# Side-chain swaps in a nanobody directed at a Planktothrix DUF2605 protein

A helical surface that mixes tryptophans and leucines with histidines, arginines and glutamates poses a problem of balance: a binder has to cover the nonpolar groups while leaving the polar ones access to water or a partner. Here that surface belongs to a DUF2605 domain-containing protein from an unclassified Planktothrix, and the binder is a nanobody. All structures and binding outcomes are computed, and none of these nanobodies has been made or assayed.

Target sequence: MDSNWFQRSRHLLETEEISFLTQPQQFDLLNRITQAQQKVIATKTLFHATGGQVGIEMTVLIPWHKLLTECWQVSTRFRTEQANQVKN

Starting nanobody: QVQLQESGGGLVAAGGSLRLSCAASGNTSSIIIMGWYRQAPGKERELVASIYHDGYLWYADSVKGRFTISRDNAKNTVYLAMASLKPEDTAVYYCAAGVDDDDDDDDDDDGFNDYWGQGTQVTVSS

Modelled complex:
Amino acid sequence: MDSNWFQRSRHLLETEEISFLTQPQQFDLLNRITQAQQKVIATKTLFHATGGQVGIEMTVLIPWHKLLTECWQVSTRFRTEQANQVKN
Amino acid sequence: QVQLQESGGGLVAAGGSLRLSCAASGNTSSIIIMGWYRQAPGKERELVASIYHDGYLWYADSVKGRFTISRDNAKNTVYLAMASLKPEDTAVYYCAAGVDDDDDDDDDDDGFNDYWGQGTQVTVSS
């Protein structure tokens, strides 16, 4: 479920020019999302390999929620600004 | 498809309290985050508080300790309890939901689906 949000955010950042972000900011956000997806994959692999005996550490979980909130703020602003540009 | 209906806004004296409600209907099982944005005149819309489907809470620094977000799963309703209100909290408050469609194939996903309420005015008089 949370990985779908990262996948959708990655797609947006790879295919659209985000007017309120500089190019370095957009690249940085994309890189952080990619690293989070890699951690999700690694966590799932370890969970599967141990039969569910390995829990998710807090150091992984807290940054995921923060990044998801950031992604939500970016996507909502992008859609709002895109709608305004279509009006013009 | 998700519909959001806000209620509970109004005029209140500084130091007072209000509770906003946001009832969700439609395909509510696909909601992964709900929250409250606000927009004051001449300012950009800002996220105030949010609650994830797993219960994780987020607050903007400007409202920490004064606002509390909560959810009643049986009613598909999210609440924003606002205490110690200040004139700076005056804004239109919008409920928002971020939705993930569990039926989507990966090939067909083009972005997030966001749903918004109509907004409810909160005015804090000094």

Numbering is sequential along each chain and follows no antibody scheme. At the start, binder Ile33, Tyr37, Leu47 and Ala96 surround target Trp72, CDR2 lies against target His65 and Thr69, and the acidic CDR3 forms salt bridges with target Arg8 and Arg79. Each step applies swaps to the incumbent, the best nanobody so far, and they carry forward only if the variant replaces it.

Step 1. Val99Gly, Asp100Asn, Gly111Lys and Phe112His give a comparable predicted binder, and the incumbent stays. In CDR3, Asn100 keeps the hydrogen bond to target Asn4 but lacks the charge for a salt bridge with target Arg8. His112 lies against target Arg79, whereas the phenylalanine covers target Trp5 and Arg8. The gains and losses may offset one another.

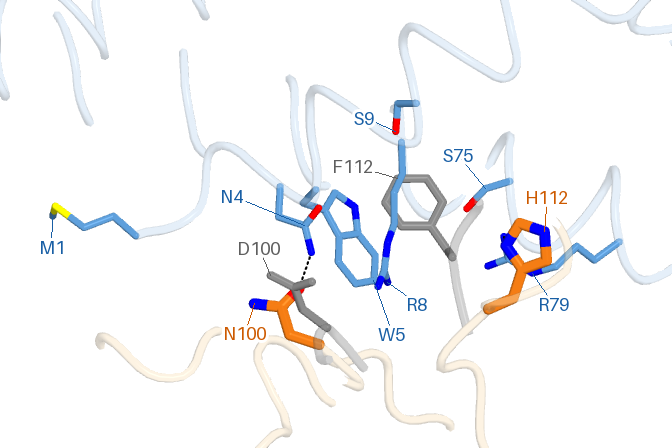
Phe112His and Asp100Asn near target Asn4, Trp5, Arg8 and Arg79, with old side chains in gray, new ones in orange and target residues in blue. These views use one predicted model apiece and draw its polar contacts as dashes; the discussion ignores those that don't recur across predictions.

Step 2. Ala97Leu, Phe112Ser, Asn113Ser and Asp114Thr leave predicted binding about level and are not kept. Ser112 makes none of the ring's contacts. Thr114 gives up the salt bridge to target Arg79, but still hydrogen-bonds to target Trp72 and now rests against Thr76, which may compensate.

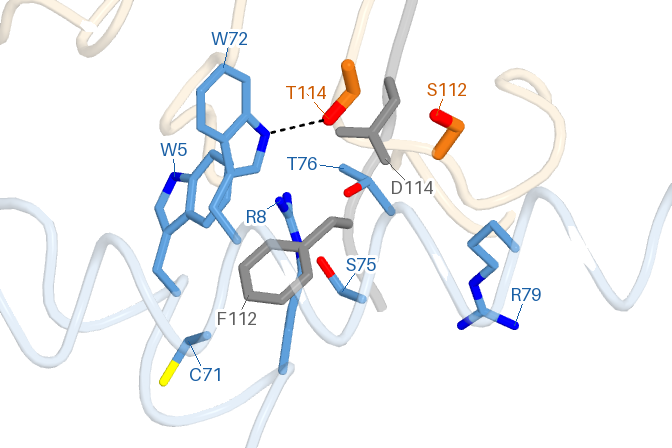
Asp114Thr and Phe112Ser beside target Trp5, Trp72, Thr76 and Arg79.

Step 3. With Ile33Leu, Asp54Asn, Tyr56Arg and Asp110Glu, the nanobody is a poorer predicted binder. In the incumbent, Ile33 touches target Trp5 and Trp72, while binder Asp54 and Tyr56 engage target His65. Disturbing either patch could matter, but the variant cannot be placed reliably, so its contacts are unknown.

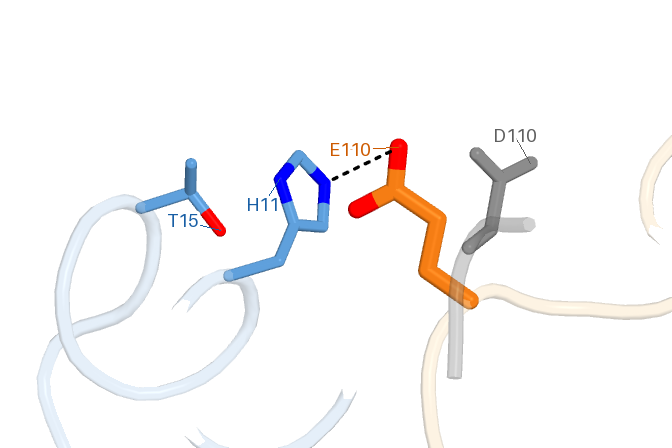
Asp110Glu with target His11 and Thr15.

Step 4. Ile33Lys, Asp100Asn, Phe112Met and Asp114Phe produce a poorer predicted binder. No dependable complex emerges. Lys33 puts a charge where isoleucine meets the target's tryptophans, and the aspartates that pair with target Arg8 and Arg79 are gone; both are plausible costs.

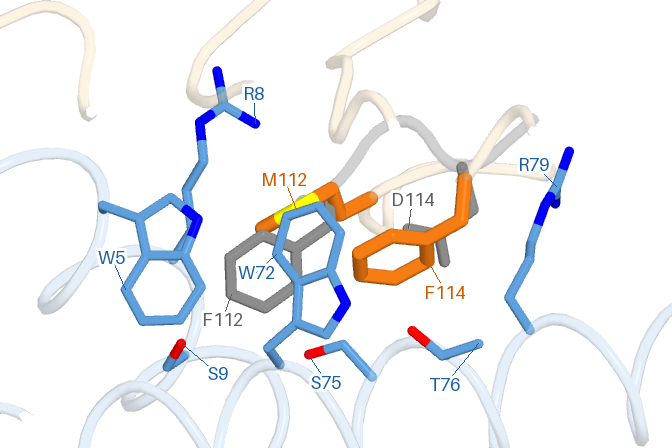
Phe112Met and Asp114Phe near target Trp5, Arg8, Trp72 and Arg79.

Step 5. Ile32Leu, Asp54Glu and Asp110Pro make little difference to predicted binding, and the starting design remains the incumbent. Leu32 preserves the CDR1 contact with target Trp5. Glu54 loses the hydrogen bond to target His65, while Pro110 finds nonpolar contact with target Leu12, perhaps an even trade.

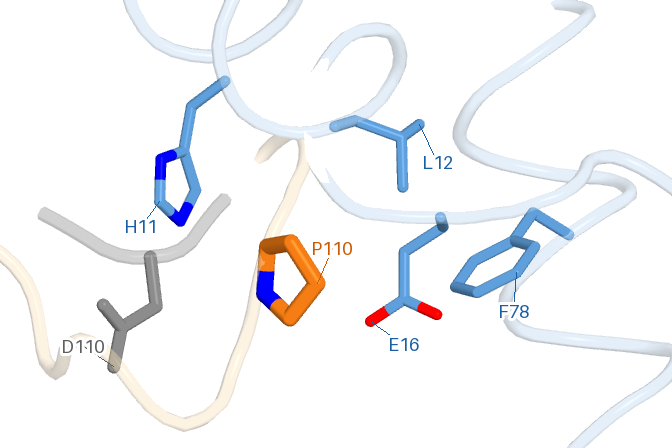
Asp110Pro among target His11, Leu12, Glu16 and Phe78.

Step 6. The variant carrying Tyr56Arg, Ala96Ser, Asp106Leu and Asp114Gly is a poorer predicted binder. Its position on the target is uncertain. Judging from the incumbent, Ser96 brings a hydroxyl to a nonpolar contact with target Trp72, and Gly114 removes the side chain that bonds to target Trp72 and Arg79.

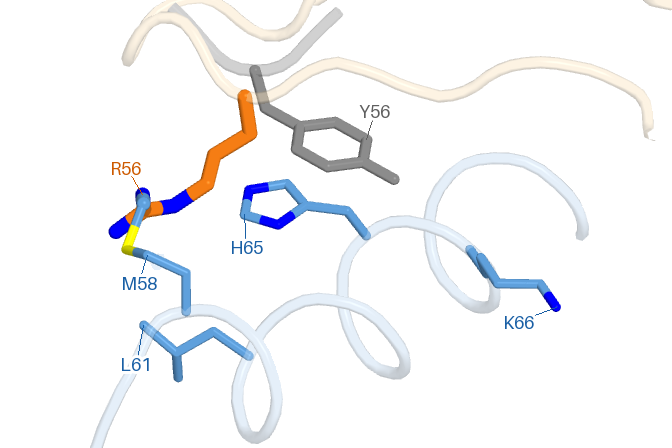
Tyr56Arg beside target Met58, Leu61, His65 and Lys66.

Step 7. Tyr52Phe, Gly98Ala and Asp109Glu yield a better predicted binder, which becomes the incumbent. In CDR2, Phe52 stays against target His65 and Leu68 without the tyrosine's hydrogen bonds to target His65 and Thr69, suggesting that the hydroxyl is dispensable. The new methyl of Ala98 meets target Trp72, and binder Phe112 gains contact with target Cys71. Closer nonpolar packing may outweigh placing Glu109 near the like charge of target Glu16, though no swap is tested alone.

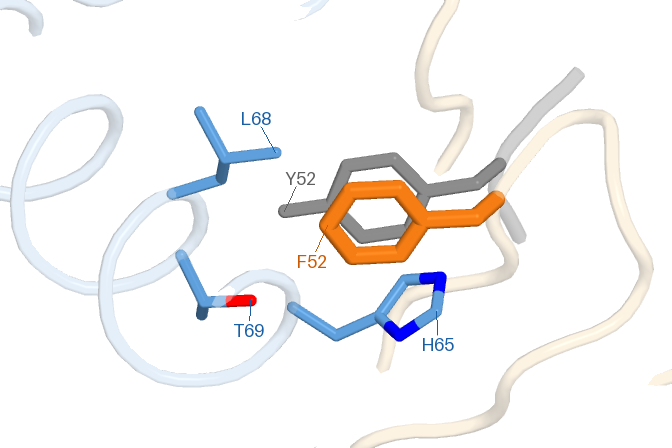
Tyr52Phe with target His65, Leu68 and Thr69.

Step 8. Phe52Ser, Tyr56Phe, Asn113Thr and Asp114Tyr give a far poorer predicted binder. Without a trustworthy structure, the explanation rests on what is removed: the ring that covers target His65 and Leu68, and the carboxylate that now bonds to target Thr76 and Arg79.

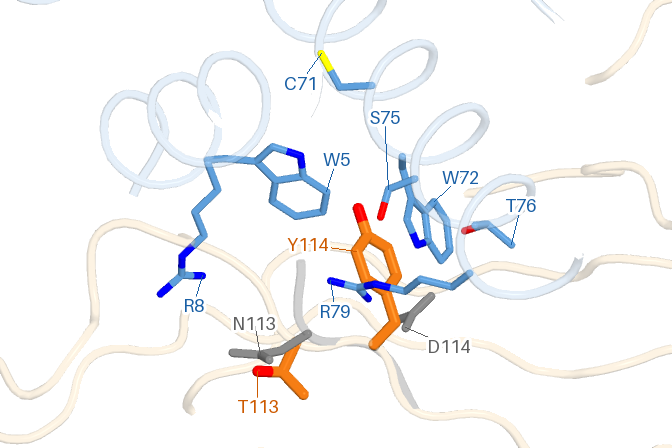
Asp114Tyr and Asn113Thr, overlaid on the earlier design's pose, near target Arg8, Trp72, Thr76 and Arg79.

Step 9. After His53Ser, Glu109Tyr and Asp110Tyr, predicted binding is about the same, so the incumbent holds. Tyr110 exchanges a salt bridge with target Arg79 for a backbone hydrogen bond to it, lies along target His11 and Leu12, and hydrogen-bonds to target Glu16. Ser53 loses touch with target Met1. The contacts do not make clear why the added surface brings no gain.

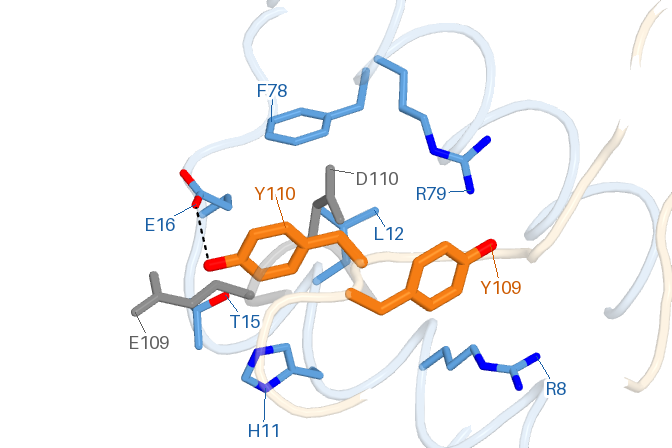
Asp110Tyr and Glu109Tyr near target Arg8, His11, Leu12, Glu16 and Arg79.

Step 10. Ile32Gly, Asp54Glu, Asp110Tyr and Asp114Thr make a far better predicted binder, and all are carried forward. Tyr110 again bonds to target Glu16 and Arg79, but its packing now extends from target His11, Leu12 and Thr15 across to Phe78 and Arg79. Thr114 both touches and hydrogen-bonds to target Trp72, and binder Glu109 and Gly111 gain polar links to target Arg8. Gly32 and Glu54 only graze the target. A ring bridging two helices is an appealing explanation, but Tyr110, Glu54 and Thr114 each appear in earlier neutral steps, so the gain may depend on the combination or on Gly32.

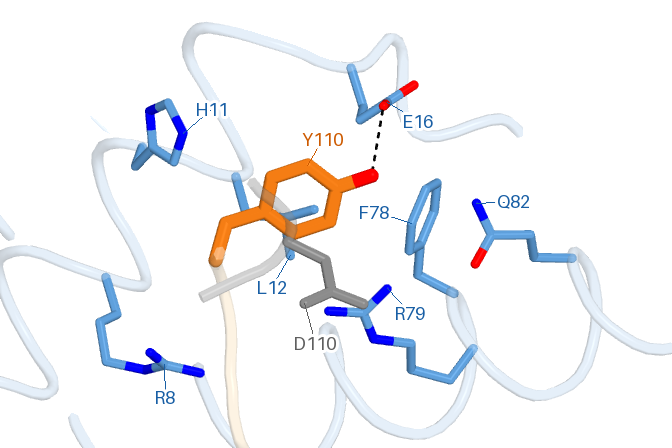
Asp110Tyr among target His11, Leu12, Glu16, Phe78 and Arg79.

Step 11. Phe52Met, Glu54Gln, Tyr56Arg and Asp100Leu result in a much poorer predicted binder. The local contacts look reasonable: Met52 still meets target His65 and Leu68, Arg56 reaches target Met58 and Leu61, and Leu100 covers target Asn4, Trp5 and Arg8. However, binder Tyr110 no longer lies against target Phe78 and Arg79, nor binder Thr114 against target Trp72. The cost may come from this loosening elsewhere.

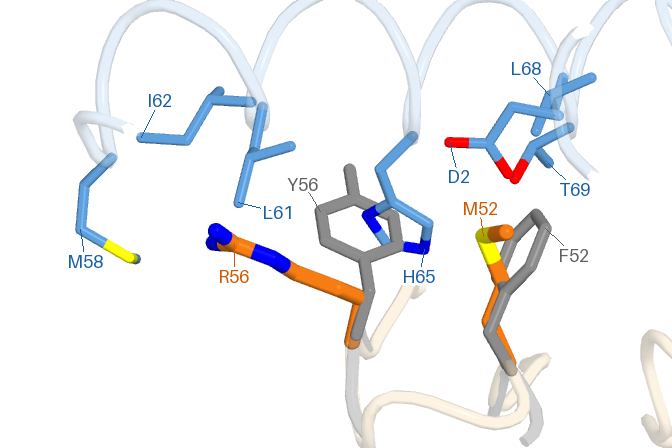
Tyr56Arg and Phe52Met beside target Met58, Leu61, His65 and Leu68.

Step 12. Phe112Tyr alone gives a far poorer predicted binder. The ring still sits among target Trp5, Cys71 and Trp72, but its packing with target Ser75 lapses, and binder Tyr110 loses packing with target Thr15, Phe78 and Arg79. The added hydroxyl probably fits this largely nonpolar pocket badly and shifts the loop. Histidine and serine are tolerated here in steps 1 and 2, so the sensitivity may belong to the loop as arranged around Tyr110.

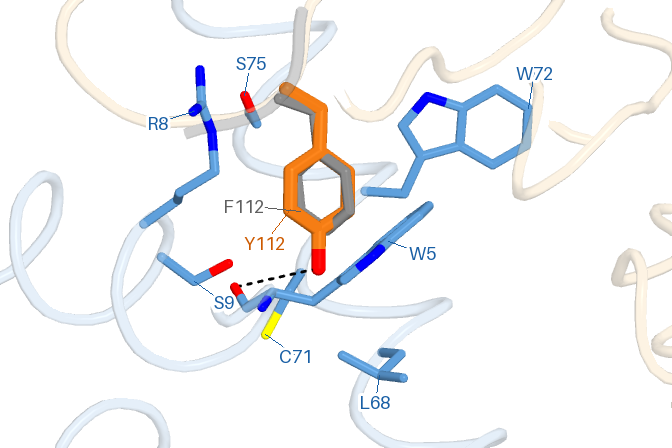
Phe112Tyr among target Trp5, Cys71, Trp72 and Ser75.

Step 13. Asp100Gln leaves predicted binding essentially unchanged and is not adopted. Glutamine removes a negative charge near target Asp2 and adds contact with target Trp5. That repulsion appears to cost little, perhaps because water screens it.

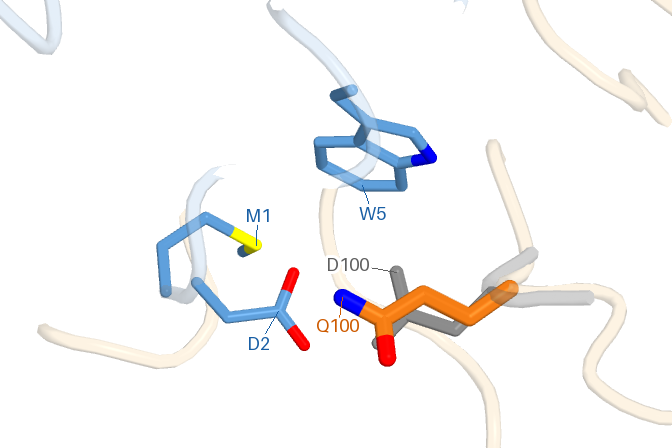
Asp100Gln with target Met1, Asp2 and Trp5.

Step 14. With Tyr56Thr, the nanobody is a better predicted binder and takes over as incumbent. The tyrosine leans on target His65 and Lys66; threonine keeps the His65 contact and adds a hydrogen bond to it. Binder Glu54 also settles against target Leu61 and His65, although binder Glu109 loses its salt bridge with target Arg8. A short polar side chain seems to let CDR2 fit the helix more closely.

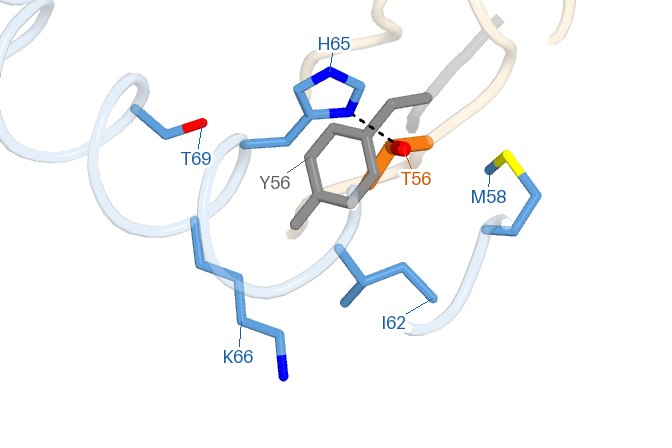
Tyr56Thr beside target Ile62, His65, Lys66 and Thr69.

Step 15. Phe52Gln, Ala98Tyr, Asp100Arg and Tyr110Asp produce a far poorer predicted binder. Its binding geometry is unresolved. Asp110 replaces the bridging ring with an acid near target Glu16, Gln52 removes the ring at target Leu68, and Tyr98 may be too large for the space alanine fills beside target Trp5 and Trp72.

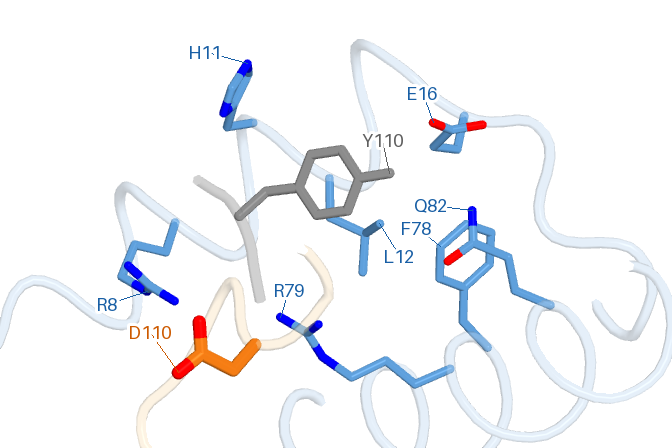
Tyr110Asp, overlaid on the earlier design's pose, near target His11, Leu12, Glu16 and Phe78.

Step 16. Combining Phe52Thr, Glu54Ile, Asp107Thr and Phe112Ala makes a much poorer predicted binder. Ala112 reaches target Trp5 but no longer Cys71, Trp72 or Ser75. Thr52 hydrogen-bonds to target His65 yet loses target Leu68, and binder Thr56 loses its own bond to that histidine. Contact between Ile54 and target Met58 apparently cannot make up for the missing rings.

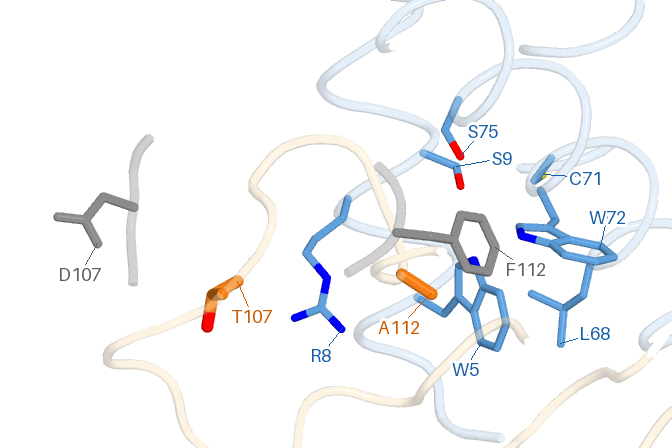
Phe112Ala and Asp107Thr with target Trp5, Arg8, Cys71, Trp72 and Ser75.

Step 17. The variant with Phe52Ile, Glu109Tyr, Gly111Tyr and Thr114Met is a far poorer predicted binder. It has no well-defined placement. In the incumbent, the backbone of Gly111 hydrogen-bonds to target Arg8, a close approach that a bulky side chain could disrupt. Met114 also lacks the hydroxyl that bonds to target Trp72, and binder position 52 again loses its ring.

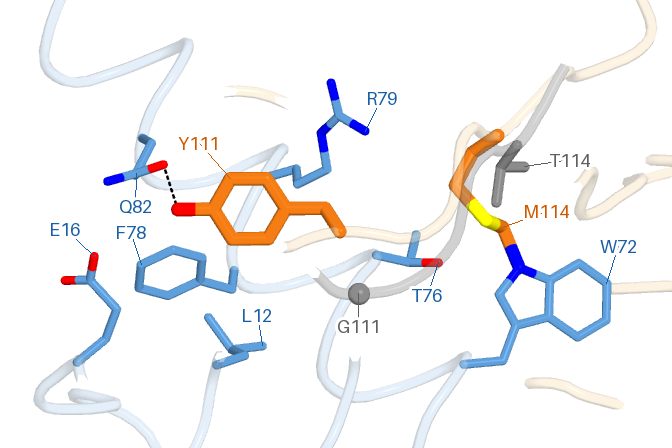
Gly111Tyr and Thr114Met near target Leu12, Trp72, Thr76 and Arg79.

Step 18. Gly35Glu, Ala96Ile and Tyr110Ser give a far poorer predicted binder. The modelled complex is too uncertain to read. Binder Gly35 and Ala96 both lie by target Trp72, so larger residues could crowd it, and Ser110 is presumably too short to span target Leu12 and Phe78.

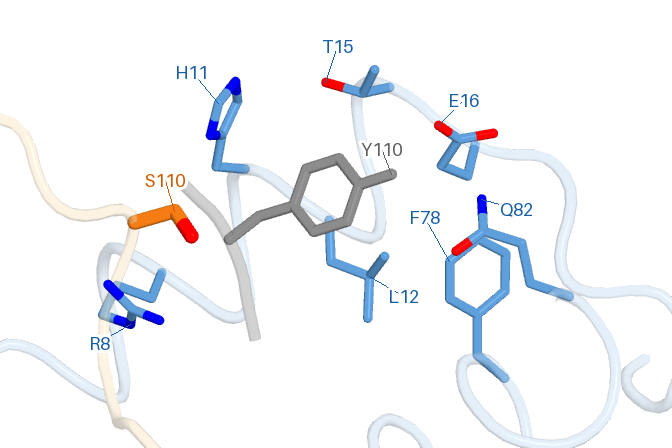
Tyr110Ser, overlaid on the earlier design's pose, near target His11, Leu12, Glu16 and Phe78.

The best design is the incumbent from step 14, a far better predicted binder than the start, with a confidently modelled interface. It carries Ile32Gly, Tyr52Phe, Asp54Glu, Tyr56Thr, Gly98Ala, Asp109Glu, Asp110Tyr and Asp114Thr.

Final nanobody: QVQLQESGGGLVAAGGSLRLSCAASGNTSSIGIMGWYRQAPGKERELVASIFHEGTLWYADSVKGRFTISRDNAKNTVYLAMASLKPEDTAVYYCAAAVDDDDDDDDDEYGFNTYWGQGTQVTVSS

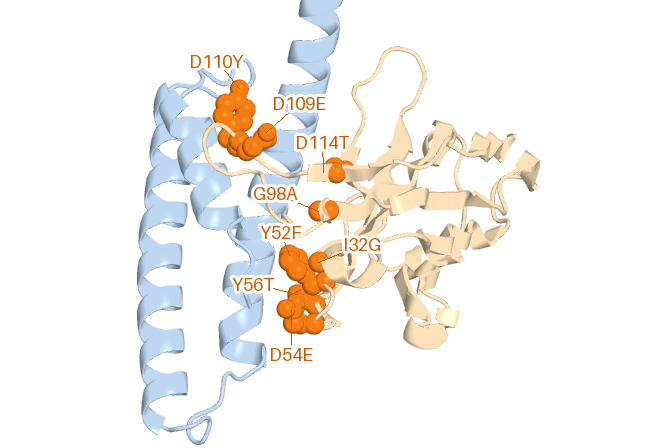
The whole final complex, with the target in pale blue, the binder in pale orange and side chains that differ from the start as orange spheres.

The predictions favor a close, mostly nonpolar enclosure of target Trp72 and neighboring Trp5. Binder Ile33, Tyr37, Leu47 and Phe112 supply the larger surfaces, Ala96 and Ala98 fill the small spaces, and Thr114 adds a hydrogen bond. At target His65 and Leu68, they favor an aromatic ring at binder position 52 and a short hydrogen-bonding threonine at 56, the only improvement traced to a single swap. In CDR3, they favor Tyr110 when it can both bond to target Glu16 and reach target Phe78, with binder Gly111 bringing the backbone up to target Arg8.

The clearest thing to avoid is adding a hydroxyl to binder Phe112 once that loop arrangement is in place. On weaker evidence from combined swaps, the predictions also disfavor a nonaromatic residue at binder position 52, arginine at 56, replacement of Ile33, and bulky side chains at 35, 96 or 98. Individual salt bridges appear expendable, and what the predictions favor most is a snug fit of rings and small side chains against the target's helices.